Scientist: The target is a LysR substrate-binding domain-containing protein from Bacteroidota, possibly just one domain of it: MIDGLEKGILDIIITPQIVTNPLITFEAFFKETIILIGGKDMDRQAFDHLLKTADYPTIETWLQQQKWYGTTGDMEHLRKFWQLNFNKYPDFRPNYIVPNINSIVRCLSSGKGLAIVPDFLCKNEIENGSVQLLWKGHKPLVNKLYFATRKKNSHLKKSL

The starting minibinder is: MTDEQLELFTELVKKRNPFAKVIRKYPGHDSFIIITPRNMSPSETSRTKRFMRKLLREILRNS

In silico complex, binder last:
């Protein structure tokens, strides 16, 4: 892949990985953190106390007992979050599947419930308190993509 | 970002840049690879990156 940039048969690559290469420039293109959000009225103190124990089986059980919203995906974010933090697949599916994050935000802003979503889709609602960022997980799930391109003067380098 | 969103992104990039080759999404590592025509000028490269950023924002806004 990077070899194609060096050889001049590729102009732009989108990649999740940066490597050290003197002929290649990497530039941020996309970043998301997959986070657990809760409704305005979720009992944050009980959950925060539970998190401090680092008793992940108990944390998982507490989360499974809540009402869950999901988007029209294949549960990709929920499964990845669960695997990363609990080393297993979730034993449940969301109680409600809604078409987009704005529908989740409306449902959560008026009550209780949980969802696992990309942070950029609900940034304003977290800032204004309509929903709560409850947990980024024990191990944050961060997805990044970069542009990789040849440096401008790399076409002029001679073979040695 | 979902596989369906990446596929839509790829289709629309190719529509704007019909000579662009898209090898594929790299399964198992969530890698994404776009090949564009060889030897784009710096200004063409910059415009293509700006288009891709705008396109991604529009796709994500509709999710």
């Amino acid at each position: 892949m990077i070899d194609g940039l060096e050889k001049g048969i590729l102009d732009i690559i989108i990649t999740p990985q940066i490597v050290t290469n003197p002929l290649i420039t990497f530039e941020a293109f996309f970043k998301e953190t997959i986070i657990l959000i809760g409704g305005k009225d979720m009992d944050r103190q009980a959950f925060d106390h539970l998190l401090k124990t680092a008793d992940y089986p108990t944390i998982e059980t507490w989360l499974q007992q809540q009402k869950w919203y999901g988007t029209t995906g294949d549960m990709e974010h929920l499964r990845k979050f669960w695997q990363l933090n609990f080393n297993k697949y979730p034993d449940f599916r969301p109680n409600y599947i809604v078409p987009n994050i704005n529908s989740i935000v409306r449902c959560l802003s008026s009550g209780k419930g949980l969802a696992i979503v990309p942070d950029f889709l609900c940034k304003n609602e977290i800032e204004n308190g309509s929903v709560q960022l409850l947990w980024k997980g024990h191990k944050p799930l961060v997805n990044k993509l970069y542009f990789a391109t040849r440096k401008k003067n790399s076409h002029l380098k001679k073979s040695l | 970002m979902t596989d369906e969103q990446l596929e839509l992104f790829t289709e629309l990039v190719k529509k704007r840049n019909p000579f662009a080759k898209v090898i594929r999404k790299y399964p198992g590592h969530d890698s994404f690879i776009i090949i564009t025509p060889r030897n784009m000028s710096p200004s063409e490269t910059s415009r293509t990156k700006r288009f891709m950023r705008k396109l991604l924002r529009e796709i994500l806004r509709n999710s």

Colleague: All structures and outcomes here are computed predictions, not measurements.

Scientist: The first round is E11S+T36R. How does it fare?

Colleague: It underperforms in silico, so the starting design remains the reference. Binder position 11, in the first helix, has no steady target contact as Glu or Ser. On the second strand, Thr36 only grazes the target, whereas Arg36 forms a salt bridge with target Asp11. Elsewhere, binder Phe9 loses target Phe29. The new bridge does not make the pair a gain, and neither edit can be blamed alone.

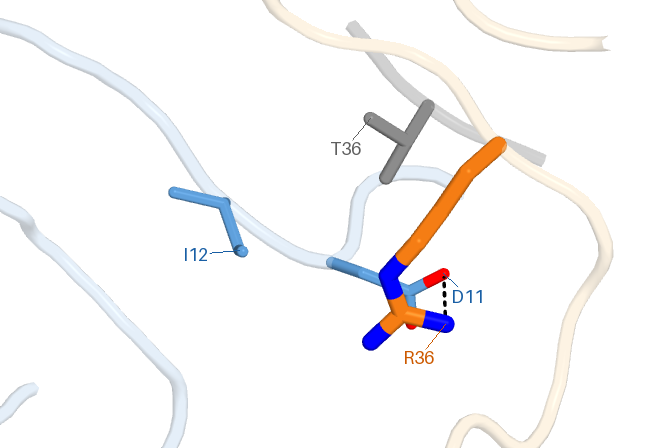
T36R near target Asp11 and Ile12, with the old side chain gray, the new one orange and target residues blue. Dashes in these pictures mark polar contacts in a single prediction; a bond that most other predictions lack is treated as absent in the text.

Scientist: What about K49Y, in the second helix?

Colleague: It comes out far behind in the prediction. Binder Lys49 forms a salt bridge with target Glu27 and rests against Phe147. With Tyr, no reliable binding pose emerges. Lost charge and a bulky ring are both plausible causes.

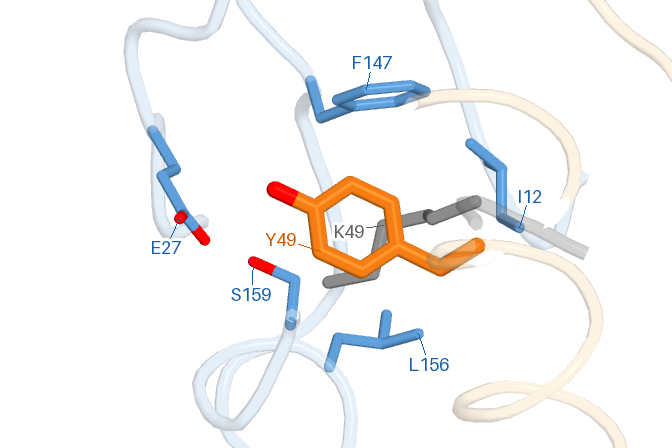
K49Y with target Ile12, Glu27 and Phe147.

Scientist: And I34V, on the second strand?

Colleague: The prediction is essentially unchanged, and the edit is not kept. Binder Ile34 and Val34 both lie against target Ile14, so that contact seems to tolerate one carbon fewer.

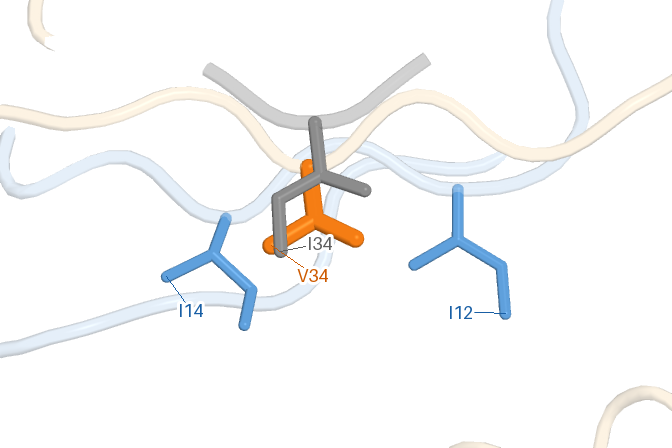
I34V beside target Ile12 and Ile14.

Scientist: What does T45N do?

Colleague: It is expected to reduce affinity sharply. Binder Thr45, in the second helix, sits against target Ile12, and the Asn variant has no dependable pose. Asn is more polar and lacks the methyl group of Thr, which probably makes it a poor neighbor for Ile12.

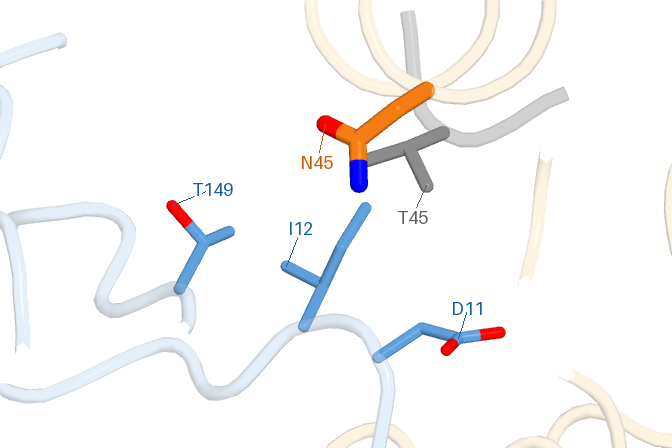
T45N with target Asp11, Ile12 and Thr149.

Scientist: How about L56Y, further along that helix?

Colleague: The calculation favors it, and it becomes the reference. Binder Leu56 contacts target Phe29 and Phe30. Tyr56 keeps both and also reaches Leu145, so the larger side chain may cover this hydrophobic patch better. The second strand changes its contacts too, with binder Ile33 gaining a backbone hydrogen bond to target Ile14.

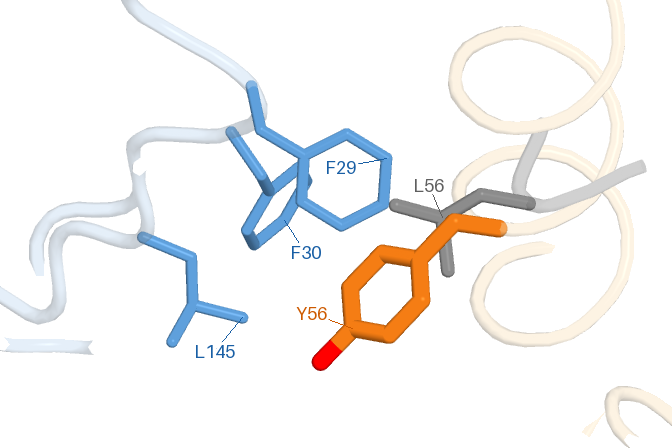
L56Y among target Phe29, Phe30 and Leu145.

Scientist: With Tyr56 in place, what comes of R57Q+L60F?

Colleague: The pair is strongly disfavored by the calculation. In the second helix, binder Arg57 leans on target Phe30, while Leu60 touches both Phe30 and Phe120. Gln57 has no steady contact, and Phe60 keeps only Phe120. Losing Phe30 at both positions could explain the drop, though the edits' shares cannot be separated.

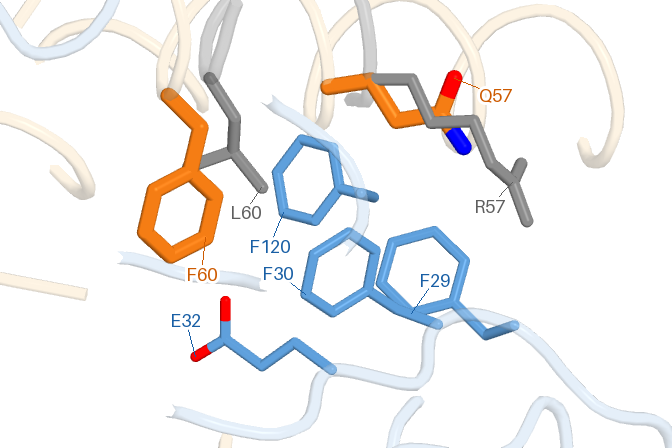
R57Q+L60F with target Phe29, Phe30 and Phe120.

Scientist: Back on the second strand, what about I33A?

Colleague: It comes out level with the reference and is not adopted. Binder Ile33 has side-chain contact and a backbone hydrogen bond with target Ile14, whereas Ala33 only brushes the target. Binder Ile35 loses a backbone bond to target Ile12 but gains contact with Leu10. The strand may be able to settle in several comparable ways.

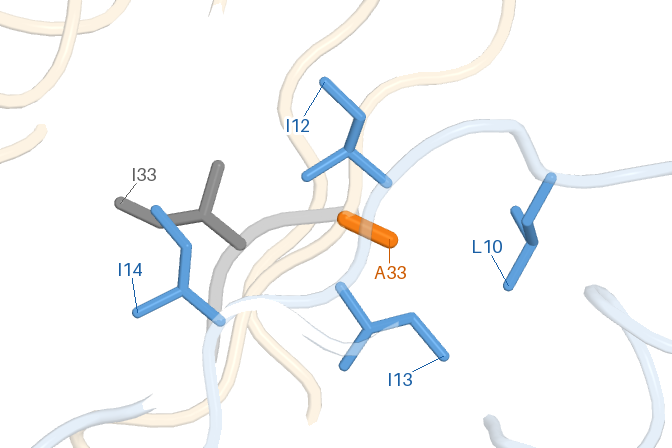
I33A alongside target Leu10, Ile12, Ile13 and Ile14.

Scientist: And I34V on this Tyr56 background?

Colleague: Again the prediction hardly moves, so Ile34 stays. Here binder Ile34 contacts target Met1 and Leu10, while Val34 contacts Ile14. Binder residues 33 and 35 lose their backbone bonds to the target and pick up Met1 and Leu10, respectively. This looks like an even exchange of hydrophobic partners.

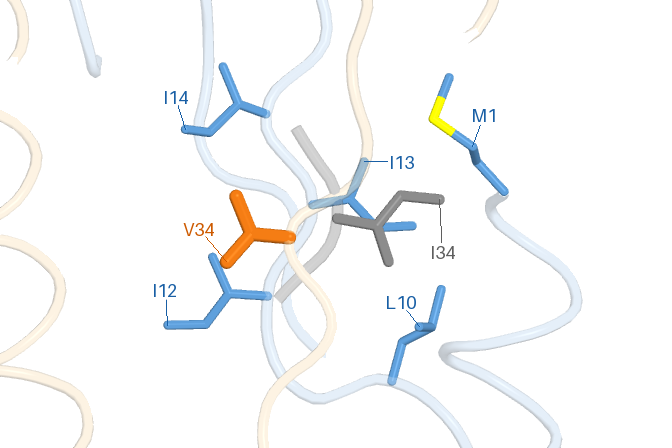
I34V with target Met1, Leu10 and Ile14.

Scientist: How does L60W do?

Colleague: It falls behind in the prediction. Binder Trp60 touches target Phe30 and Phe120, just as Leu60 does, so the larger ring gains no partner. Its bulk may shift the binder, but the local contacts do not explain the loss.

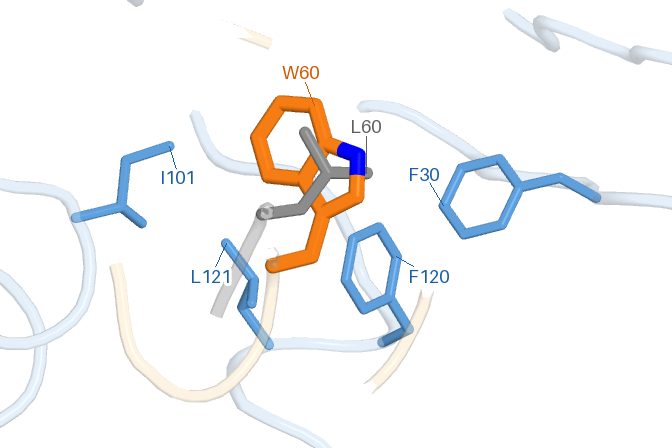
L60W among target Phe30, Ile101, Phe120 and Leu121.

Scientist: What happens with Y56F, which removes only a hydroxyl?

Colleague: Affinity is expected to drop, so Tyr56 stays. Binder Phe56 meets the same target residues, Phe29, Phe30 and Leu145. The hydroxyl seems to matter, although it shows no hydrogen bond to the target. Binder Ile33 loses its backbone bond to target Ile14, but that also happens in neutral rounds, so the reason remains open.

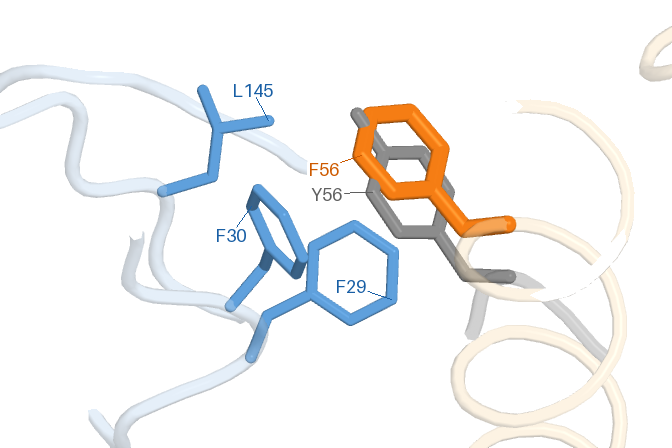
Y56F with target Phe29, Phe30 and Leu145.

Scientist: What about P37E+S63T?

Colleague: The calculation has no real preference, and the reference stands. Binder Pro37, on the second strand, touches target Asp11, while Glu37 makes no steady contact. At the binder's C-terminus, Ser63 and Thr63 both merely skim the target around Asn100. Both positions appear peripheral.

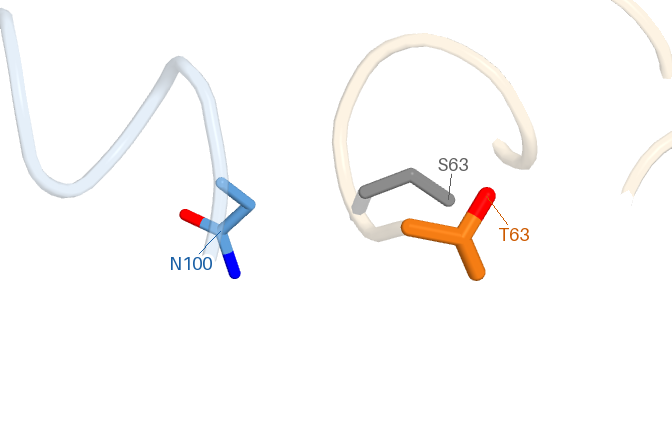
S63T near target Asn100.

Scientist: R53K keeps a positive charge in the second helix. How does it compare?

Colleague: It underperforms in silico. Binder Arg53 forms a salt bridge with target Glu27, donates a hydrogen bond to the Ala28 backbone and lies against Phe29 and Phe147. Lys53 retains only Phe29. Charge alone seems insufficient, probably because the longer reach and flat guanidinium group of Arg serve several partners at once.

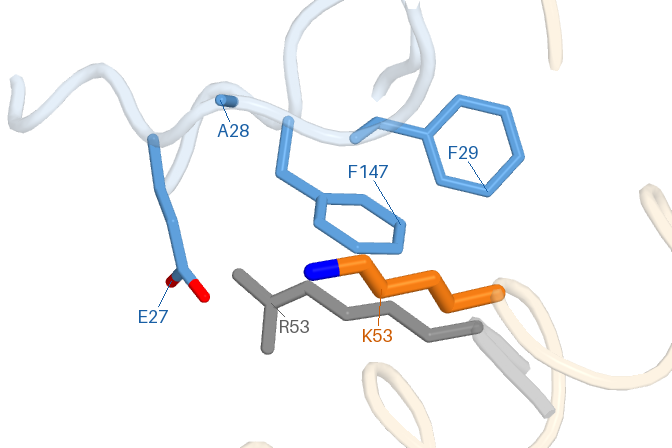
R53K with target Glu27, Ala28, Phe29 and Phe147.

Scientist: And R38M, in the loop after the second strand?

Colleague: Predicted affinity stays about the same, and Arg38 is retained. Either binder residue makes only glancing contact with target Asp11, so the charge apparently contributes little here.

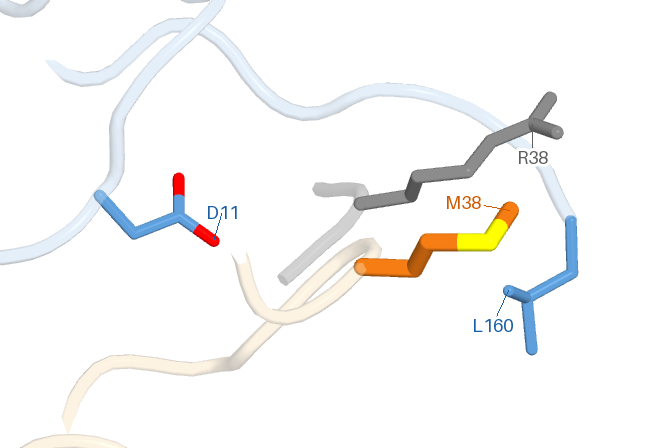
R38M near target Asp11 and Leu160.

Scientist: What does F32Y do?

Colleague: It makes no appreciable difference in silico and is not carried forward. Binder Phe32, on the second strand, rests on target Pro16, while Tyr32 only grazes Ile14, Thr15 and Pro16. That ring contact seems to carry little weight in this reference.

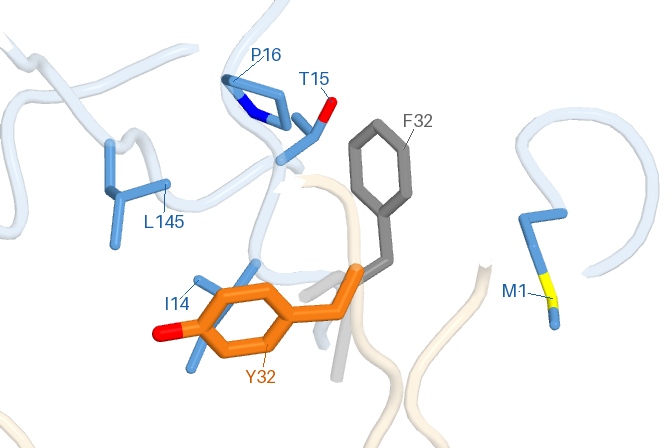
F32Y beside target Ile14, Thr15 and Pro16.

Scientist: How about R53H?

Colleague: The calculation disfavors it. Binder His53 touches target Phe29 and hydrogen bonds to its backbone, but gives up the contacts Arg makes with Glu27, Ala28 and Phe147. Binder Lys49 also stops resting against Glu27. Shorter and mostly uncharged, His presumably cannot span these partners, which fits the Lys result.

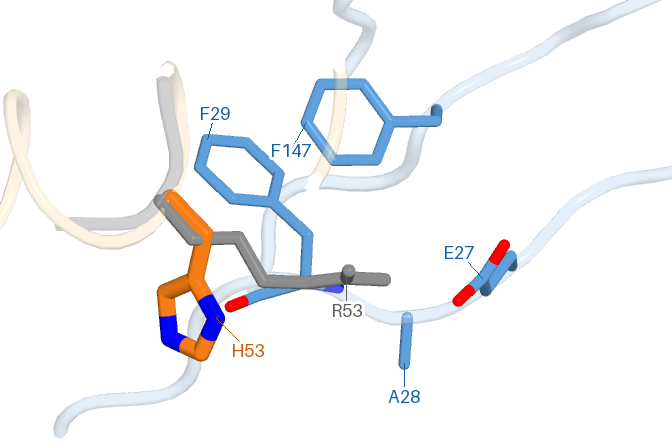
R53H with target Glu27, Ala28, Phe29 and Phe147.

Scientist: What is the outcome of I34L+T45I?

Colleague: The pair is expected to enhance affinity and becomes the reference. Binder Ile34 contacts target Met1 and Leu10, whereas Leu34 lies against Ile14 and forms a backbone hydrogen bond with it. Ile33 loses that bond, suggesting a shift in strand pairing. Binder Ile45 keeps the contact Thr has with target Ile12 and adds Asp11. Binder Phe9 also gains target Ile14 and Phe29. A more hydrophobic residue at 45 fits the poor showing of Asn, but neither edit is tested alone, so the credit belongs to the pair.

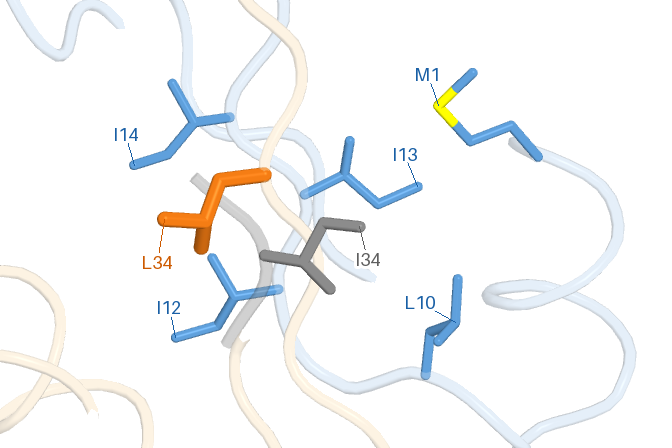
I34L with target Met1, Leu10, Ile12, Ile13 and Ile14.

Scientist: Which design is best overall?

Colleague: The one carrying I34L+T45I+L56Y, which comes out far ahead of the start and has a confidently predicted interface: MTDEQLELFTELVKKRNPFAKVIRKYPGHDSFILITPRNMSPSEISRTKRFMRKLYREILRNS

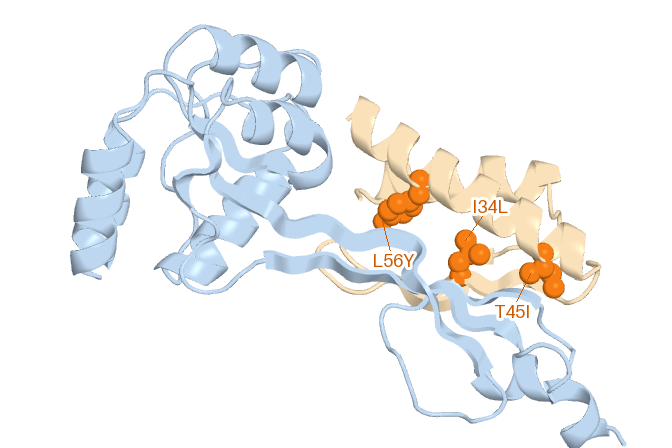
The whole final complex, with the target pale blue, the binder pale orange and side chains that differ from the start as orange spheres.

Scientist: So what does this target want from a binder?

Colleague: The predictions favor a strand and a helix working together. The binder's second strand pairs with the target's backbone, Leu34 with Ile14 and Thr36 with Asp11 and Ile12. Hydrophobic side chains suit this region, and the best design combines Leu34 with Ile45, which covers target Ile12 from the helix.

Along that helix, the predictions favor Lys49 and Arg53, which pair with target Glu27 while lying against Phe147. They prefer Tyr at 56 to Leu or Phe, against target Phe29 and Phe30. Binder Arg57 and Leu60 complete the cover of Phe30, with Leu60 also reaching Phe120.

They disfavor Asn at binder position 45, Tyr at 49, Lys or His at 53, Trp at 60, and the pairs R57Q+L60F and E11S+T36R. The substitutions tried at binder positions 32, 33, 37, 38 and 63 change little on the Tyr56 background. Overall, the predictions favor close hydrophobic contact along the strand and helix, with long, positive side chains kept beside target Glu27.